# Mutating an antibody Fv against bacterial ribonuclease P protein

The starting design was an antibody Fv directed at the protein component of bacterial ribonuclease P. All structures and effects on binding below were predicted by a model, and none was measured in an assay.

Starting design: VH: QVQLVQSGAEVKKPGASVKVSCKAFGYTFTLYYIHWVRQAPGQGLEWVGWINPYDGDTNYAQKFQGRVTMTRDTSISTAYMELSRLRSDDTAVYYCARQRVLTGSFDIWGQGTMVTVSS VL: DIQMTQSPSSVSASVGDRVTIACRASESIKSWLNWYQQRPGKAPQLLIYASDTLQSGVPSRFSGSGSGTDFTLTINSLQPEDFATYYCQQVGTSPTTFGGGTKLEIK

Target: MSGFSLRKDERILKGPHFKEVLTKGEKFQTGNFTVIFNPNDADKNRLGITVSKKVGNAVKRNRVKRLVREFFRLNKTQIPCCHDIVFIAKKGAASLNYFTLYEELKGFLE

In silico complex, binder last:
């Protein structure tokens, strides 16, 4: 029921918030992502995802986006609050499945 | 179970270099940044820098730029900090610490390595 | 770099006392402040992150509060094992910086 999508307020909905993270955020590198995040003034974490055409075709890019959203949705109570968080996919992200993505990103959980 | 274990105490002369090791146990070494923090006798905590064990990327405090090198060996889950051209005011306990990603908090610390630089 | 000022630099108190330690940032760090306890001869240990969240296993007599530039660590019923030095750390702006520490001595 509650686990199928991110709520509207859990997404970066405005360009200024997204741009602020990209320009002022702290960077953290994983195997398949550059993750940029910044403390926010909201009472929730907010997620942005960028997948360039170098990762693959539209199907592959959308799959990567869904995997990251699913990780955030399924683990949101374990993700420390409160940040704007942008995932920038690297080329290898197209080969991920949920298990390998979870193993790569579990360091973000408390 | 989760712990960081550092190499033993070192005594060095001014002008020498020291290399301190920090071995990780009980977690996936490449998932968390390792920070180095030092503490001179009777003094506070001073941040030295971090290393990303996944790709080896580093960031050093400006004070140490040009004298510190941080490396790692992922095959043995070990991070290293080398400090060169030692001075007496480099005498300190050197800690490694694991960073939680989003909170930036150092939730696991090594036991510390005393480095004494004596003239 | 953000400067972190802790006060007082030292405090003497008795078992059962309420002790408050302050930490001030030179510019806003929102809620991105951590507290550490360092017992004599030991490595620091994380007490509180994100200004007010207790690390797992930390006794509930410890609490944190504050946002922006002014932060407080409170010990509500001081115990003998709380004899230590306490450090704040900001993680809102790179590079991370520590406060100068507050040494808590038990009378």
């Amino acid at each position: 029921m509650s686990g199928f999508s991110l709520r509207k307020d859990e997404r970066i909905l405005k360009g200024p918030h997204f741009k602020e993270v990209l320009t002022k955020g702290e960077k953290f590198q994983t195997g398949n992502f550059t993750v940029i995040f910044n403390p926010n003034d909201a009472d929730k974490n907010r997620l942005g995802i960028t997948v360039s055409k170098k990762v693959g075709n539209a199907v592959k890019r959308n799959r990567v986006k869904r995997l990251v959203r699913e990780f955030f949705r399924l683990n949101k109570t374990q993700i420390p609050c409160c940040h704007d968080i942008v995932f920038i996919a690297k080329k290898g992200a197209a080969s991920l499945n949920y298990f390998t993505l979870y193993e790569e990103l579990k360091g973000f959980l408390e | 179970q989760v712990q960081l274990v550092q190499s033993g105490a070192e005594v060095k002369k001014p002008g020498a270099s020291v290399k301190v090791s920090c071995k990780a146990f009980g977690y996936t070494f490449t998932l968390y940044y390792i920070h180095w923090v030092r503490q001179a006798p009777g003094q506070g905590l001073e941040w030295v820098g971090w290393i990303n064990p996944y790709d080896g990327d580093t960031n050093y405090a400006q004070k140490f730029q040009g004298r510190v090198t941080m490396t790692r060996d992922t095959s043995i889950s070990t991070a290293y900090m080398e400090l060169s051209r030692l001075r007496s005011d480099d005498t300190a306990v050197y800690y490694c610490a694991r960073q939680r990603v989003l909170t930036g908090s150092f939730d696991i610390w090594g036991q510390g390595t005393m480095v004494t630089v004596s003239s | 770099d953000i400067q972190m000022t802790q006060s007082p630099s030292s405090v003497s108190a008795s078992v059962g006392d309420r002790v408050t330690i302050a930490c001030r940032a030179s510019e806003s760090i929102k809620s991105w402040l951590n507290w550490y306890q360092q017992r004599p001869g030991k490595a620091p240990q994380l007490l509180i992150y994100a200004s007010d969240t207790l690390q797992s296993g930390v006794p509930s007599r410890f609490s944190g509060s504050g946002s922006g530039t002014d932060f407080t660590l409170t010990i509500n019923s001081l115990q003998p094992e709380d004899f230590a030095t306490y450090y704040c750390q900001q993680v809102g702006t790179s590079p991370t910086t520590f406060g100068g520490g507050t040494k808590l001595e038990i009378k």

Binder residues carry H: (heavy chain) or L: (light chain), and target residues have no prefix. Numbering runs sequentially along each chain.

CDR-H3 sat at the center of the interface. H:L102 lay against F37, P80, H83, I85 and F108, with a hydrogen bond from its backbone to H83. Beside it, H:V101 touched F28 and F108, and H:R100 reached the target's C-terminus. H:Y33, H:N52 and H:Y54 lined the stretch from F28 to G31, while L:K30 and L:W32 gathered around P39.

Each variant was compared with the reference, the best design up to that point.

## 1. H:R100->N

H:R100->N, in CDR-H3, underperformed the starting design by a wide margin in silico. The arginine had hydrogen-bonded to the L109 backbone and rested against E110. The variant could not be placed reliably, leaving it unclear whether losing arginine or introducing asparagine did the damage.

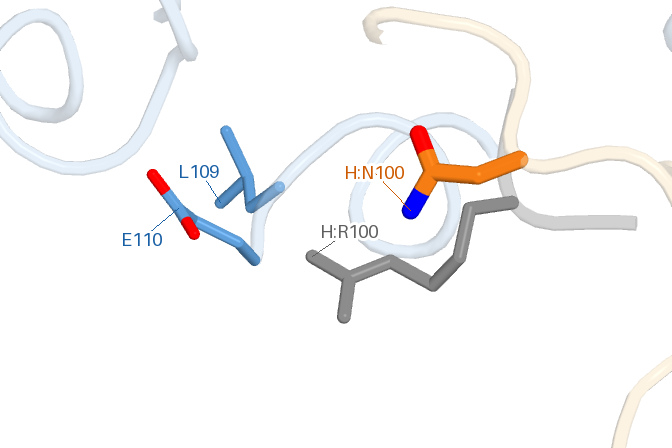
H:R100->N near L109 and E110, with the old side chain in gray, the new one in orange and target residues in blue. These views use one predicted model apiece and draw its polar contacts as dashes; the text goes by what most predictions agree on, which may be fewer bonds.

## 2. L:K30->H

The CDR-L1 mutation L:K30->H left predicted stability about unchanged and was not kept. Histidine still lay against P39 but lacked the lysine's hydrogen bond to that residue's backbone, which suggested that the bond contributed little.

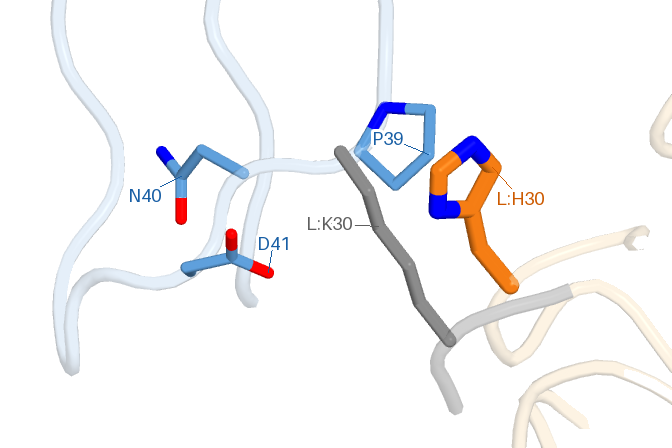
L:K30->H beside target residues P39, N40 and D41.

## 3. L:K30->D + L:A50->M

Combining L:K30->D with L:A50->M in CDR-L2 was predicted to destabilize the complex severely. The lysine had engaged P39 and the alanine had grazed C81, but no dependable pose emerged for their replacements. Aspartate may have been repelled by nearby D41, or methionine may have crowded C81. The two effects could not be separated.

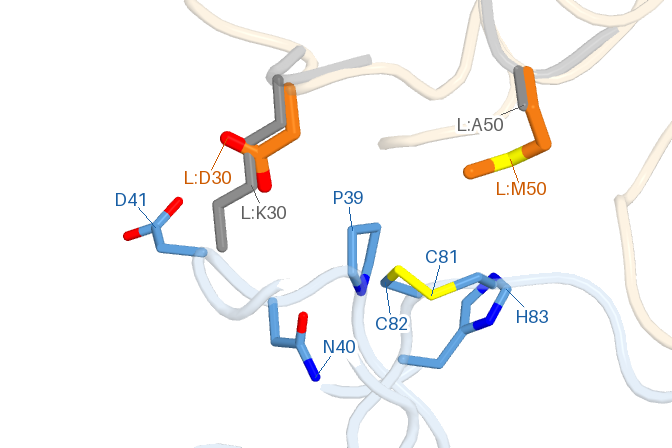
L:K30->D + L:A50->M laid onto the reference pose, with target residues P39 to D41 and C81 to H83.

## 4. H:Y54->L + H:D55->T

The CDR-H2 pair H:Y54->L + H:D55->T greatly underperformed in silico. In the reference, the tyrosine covered T30 and G31, and the aspartate only brushed Q29. The variant's placement was too uncertain to read contacts from. Losing a flat ring against the target was one plausible cost, although the branched threonine could also have disturbed the loop.

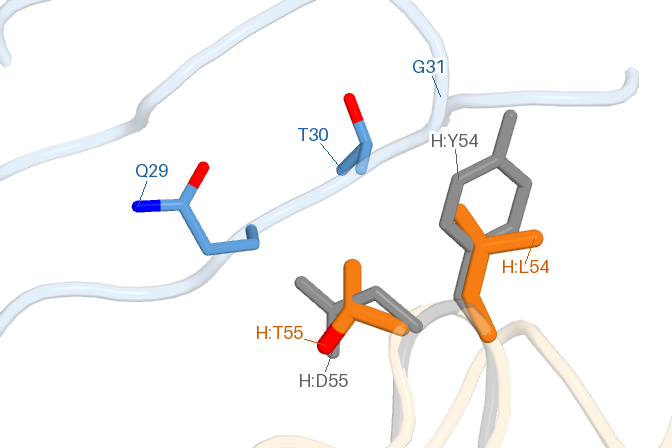
H:Y54->L + H:D55->T laid onto the reference pose, near target residues Q29, T30 and G31.

## 5. H:L102->E

Strong destabilization was predicted for H:L102->E in CDR-H3. Leucine had occupied the largely hydrophobic patch formed by F37, P80, H83, I85 and F108. Glutamate gave no trustworthy pose, probably because a carboxylate is costly to strip of water and a poor partner for nonpolar side chains.

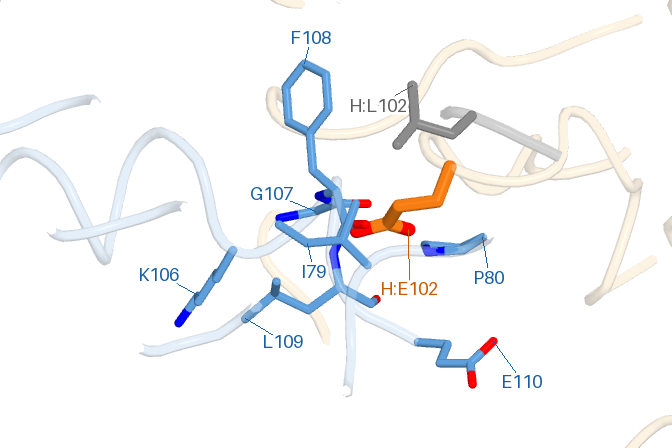
H:L102->E laid onto the reference pose, with target residues I79, P80 and K106 to E110.

## 6. H:L102->G

H:L102->G underperformed heavily in silico. Glycine removed the side chain that had reached F37, I85 and F108, and the binding geometry became uncertain. Since no charge was introduced, lost hydrophobic packing seemed a sufficient explanation, perhaps compounded by a more flexible loop.

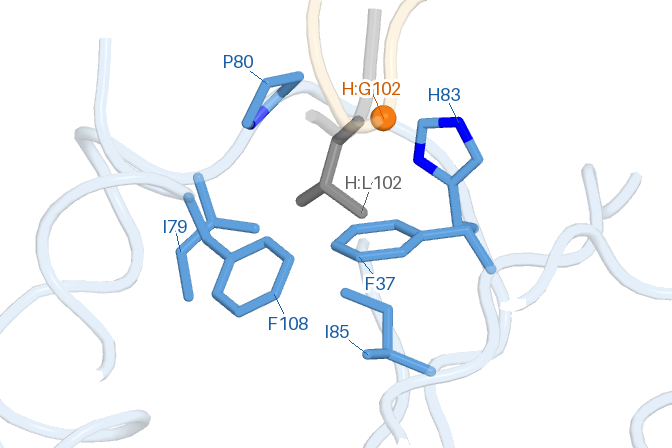
H:L102->G among target residues F37, I79, P80, H83, I85 and F108.

## 7. H:L102->S

With H:L102->S, the complex was predicted to be far less stable. No reliable pose was obtained, but a small polar serine could hardly replace leucine's nonpolar surface. Together with glutamate and glycine, it pointed to a need for hydrophobic bulk here.

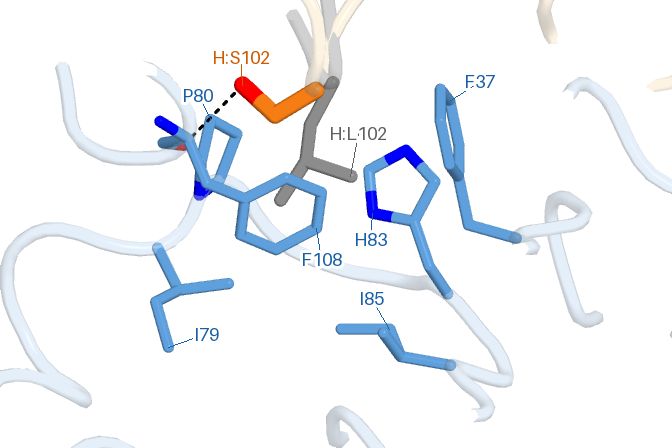
H:L102->S with target residues including F37, P80, I85 and F108.

## 8. H:D55->N + H:L102->I

H:D55->N + H:L102->I performed on a par with the reference in silico, so the starting design stayed in place. Asparagine skimmed Q29 as aspartate had. Isoleucine kept F37, P80, H83 and F108, exchanged I85 for I79, and lost the backbone hydrogen bond to H83.

The pose also shifted. H:Y33 moved from F28 to E26, H:L31 left K106 and met F28, H:Y32 came away from G107, and H:N52 gained a hydrogen bond to Q29. In this pairing, the patch appeared to accept another aliphatic residue of leucine's size.

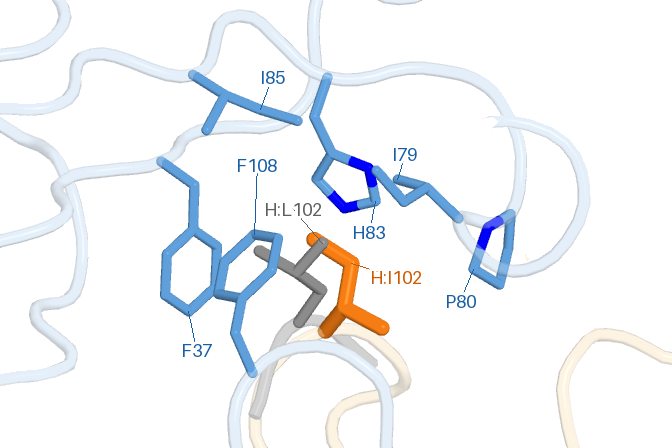
H:L102->I against target residues F37, I79, P80, H83, I85 and F108.

## 9. H:G104->R + L:W32->H

H:G104->R + L:W32->H outperformed the starting design in silico and became the reference. In CDR-H3, glycine had made no lasting contact, whereas arginine reached E26 and F37. In CDR-L1, histidine retained P39 but gave up the tryptophan's contacts with C81, C82 and H83. A long, positively charged side chain beside acidic E26 was a plausible source of the gain, but neither mutation was tried alone.

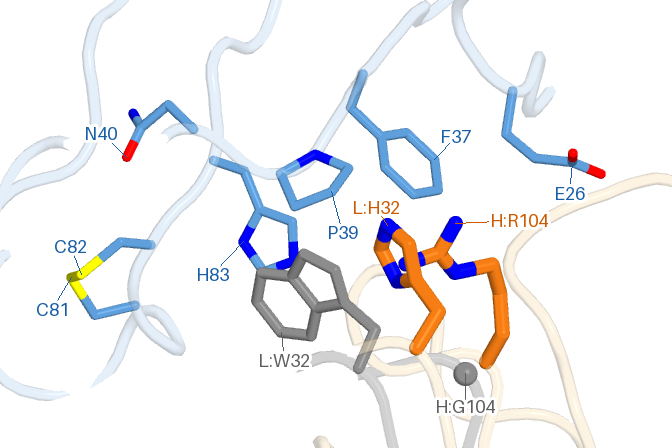
H:G104->R + L:W32->H with target residues E26, F37, P39, N40 and C81 to H83.

## 10. H:V101->L

The CDR-H3 mutation H:V101->L was predicted to destabilize the complex sharply and was dropped. Leucine touched F28, G107 and F108, just as valine did in the reference, so the contacts did not explain the result. The space beside the phenylalanines may have been too tight for a longer side chain.

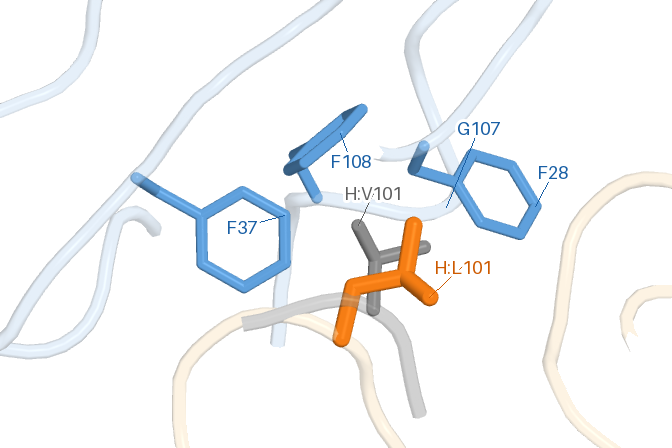
H:V101->L near target residues F28, F37, G107 and F108.

## 11. H:Y32->S

H:Y32->S, in CDR-H1, made little difference in silico and was not carried forward. The tyrosine had leaned on G107, while serine found no consistent partner. Elsewhere, H:R104 traded its packing against F37 for a hydrogen bond to that residue's backbone. The ring therefore seemed dispensable in this reference.

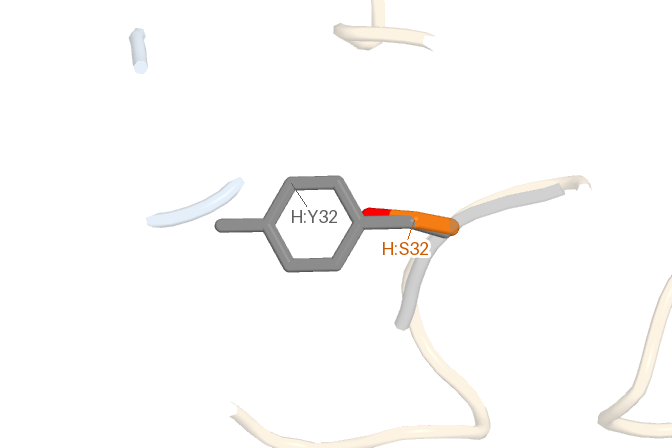
H:Y32->S with the old binder laid onto the new pose and no target residue close enough to draw.

## 12. L:G92->W

L:G92->W, in CDR-L3, was predicted to stabilize the complex, and the variant became the reference. Where glycine had made no persistent contact, tryptophan spread across P39, N40 and D41. Its broad ring probably helped by covering more of this target loop.

The effects extended to the heavy chain and may have contributed too. H:Y32 gained hydrogen bonds to E110 and the G107 backbone, and H:R104 gained one to N38 while losing its packing against F37.

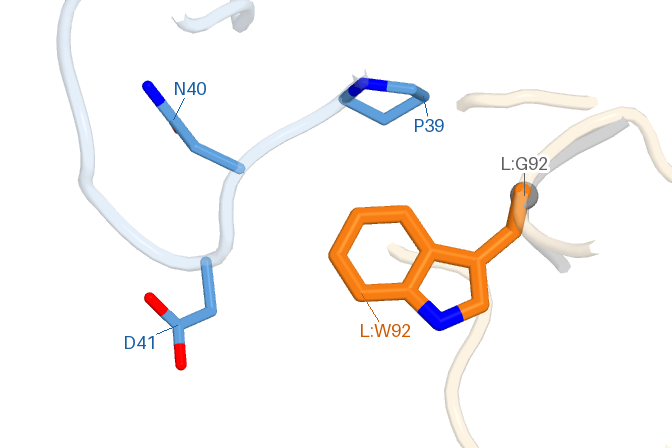
L:G92->W beside target residues P39, N40 and D41, with the old binder laid onto the new pose.

## 13. H:Y54->F

H:Y54->F roughly matched the reference in silico and was not adopted. By this stage the tyrosine lay against Q29 and hydrogen-bonded to K90. Phenylalanine lost that bond but contacted Q29 and T30. The hydroxyl thus appeared unnecessary, and variant 4 hinted, without proving it, that the ring mattered more.

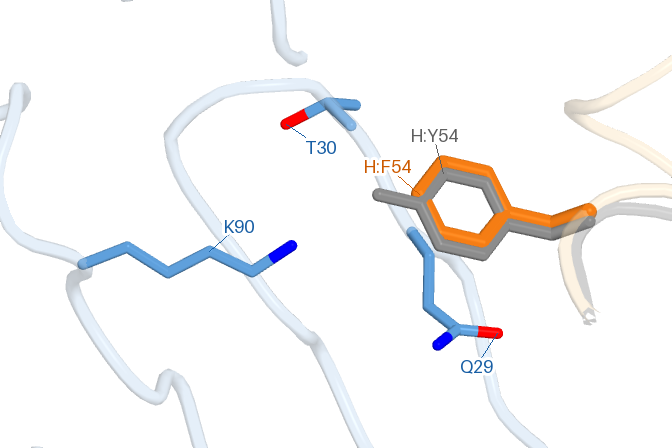
H:Y54->F with target residues Q29, T30 and K90.

## 14. H:R100->G

Predicted stability held about level with H:R100->G, and the reference was retained. Arginine had rested against E110, which glycine only grazed. Other residues took up E110 instead: H:Y32 packed against it, H:R98 formed a salt bridge, and H:V101 made a backbone-to-backbone hydrogen bond. L:K30 lost its bond to the N40 backbone.

This compensation may explain the contrast with variant 1, although both the replacement and the reference differed.

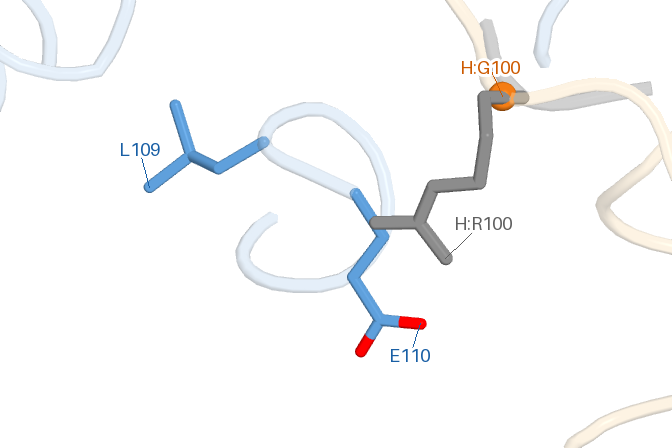
H:R100->G next to target residues L109 and E110.

## 15. H:L31->D + H:L102->I

H:L31->D + H:L102->I underperformed in silico and was set aside. Aspartate in CDR-H1 kept the leucine's contact with F28. Isoleucine exchanged P80 for I85 and preserved the backbone bond to H83. H:Y32 lost both its packing and its hydrogen bond at G107, while H:T103 picked up P80 and H:Y54 bonded to the T30 backbone.

Because isoleucine had been tolerated in variant 8, a charge against aromatic F28 seemed the likelier cause, though neither mutation was isolated.

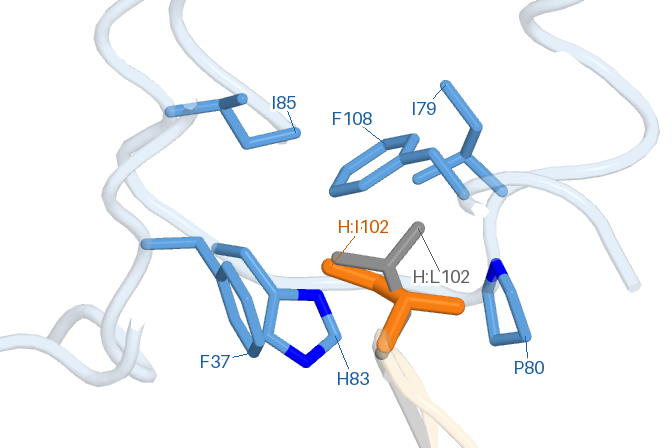
H:L102->I surrounded by target residues F37, I79, P80, H83, I85 and F108.

## 16. L:W92->M

L:W92->M was predicted neither to stabilize nor to destabilize the complex appreciably, so tryptophan stayed. Methionine made only glancing contact with P39 and N40, where tryptophan had covered P39 through D41. The contacts did not account for the tie, which suggested that full coverage of the loop was not essential.

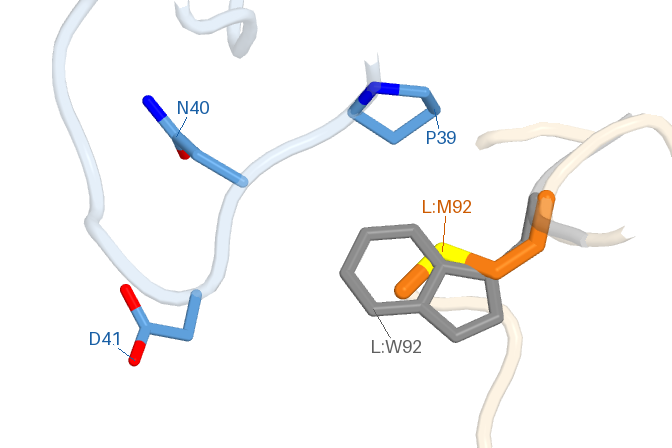
L:W92->M beside target residues P39, N40 and D41.

## The final design

Variant 12 was the best overall. It carried H:G104->R + L:W32->H + L:G92->W, far outperformed the starting design in silico, and had a confidently predicted interface.

Final design: VH: QVQLVQSGAEVKKPGASVKVSCKAFGYTFTLYYIHWVRQAPGQGLEWVGWINPYDGDTNYAQKFQGRVTMTRDTSISTAYMELSRLRSDDTAVYYCARQRVLTRSFDIWGQGTMVTVSS VL: DIQMTQSPSSVSASVGDRVTIACRASESIKSHLNWYQQRPGKAPQLLIYASDTLQSGVPSRFSGSGSGTDFTLTINSLQPEDFATYYCQQVWTSPTTFGGGTKLEIK

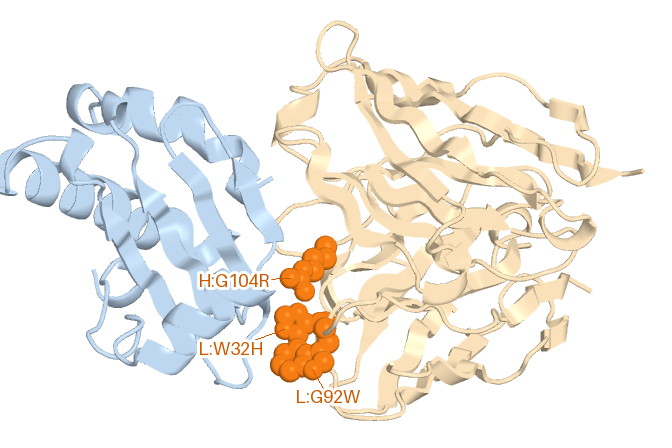
The whole final complex, with the target in pale blue, the binder in pale orange and side chains that differ from the start as orange spheres.

## What the target wants from a binder

The predictions favored a closely fitted hydrophobic center in CDR-H3: valine at H:101 against F28, F37 and F108, and leucine at H:102 against F37, I79, P80, H83 and F108. Isoleucine at H:102 was tolerated in one pairing.

Around that center, they favored arginine at H:104 together with histidine at L:32. In the final model, the arginine formed a salt bridge with E26 and a hydrogen bond to N38, while the histidine touched P39 and H83. A large nonpolar residue, tryptophan or methionine, suited L:92 beside the P39 loop, and either tyrosine or phenylalanine served at H:54. Histidine at L:30, serine at H:32 and glycine at H:100 were each neutral in the reference where they were tried.

The predictions argued against glutamate, glycine or serine at H:102, leucine at H:101 and, at least in the starting design, asparagine at H:100. They also disfavored L:K30->D + L:A50->M, H:Y54->L + H:D55->T and H:L31->D + H:L102->I. Those pairs suggested caution about placing acidic residues near D41 or F28, and about removing the ring at H:54.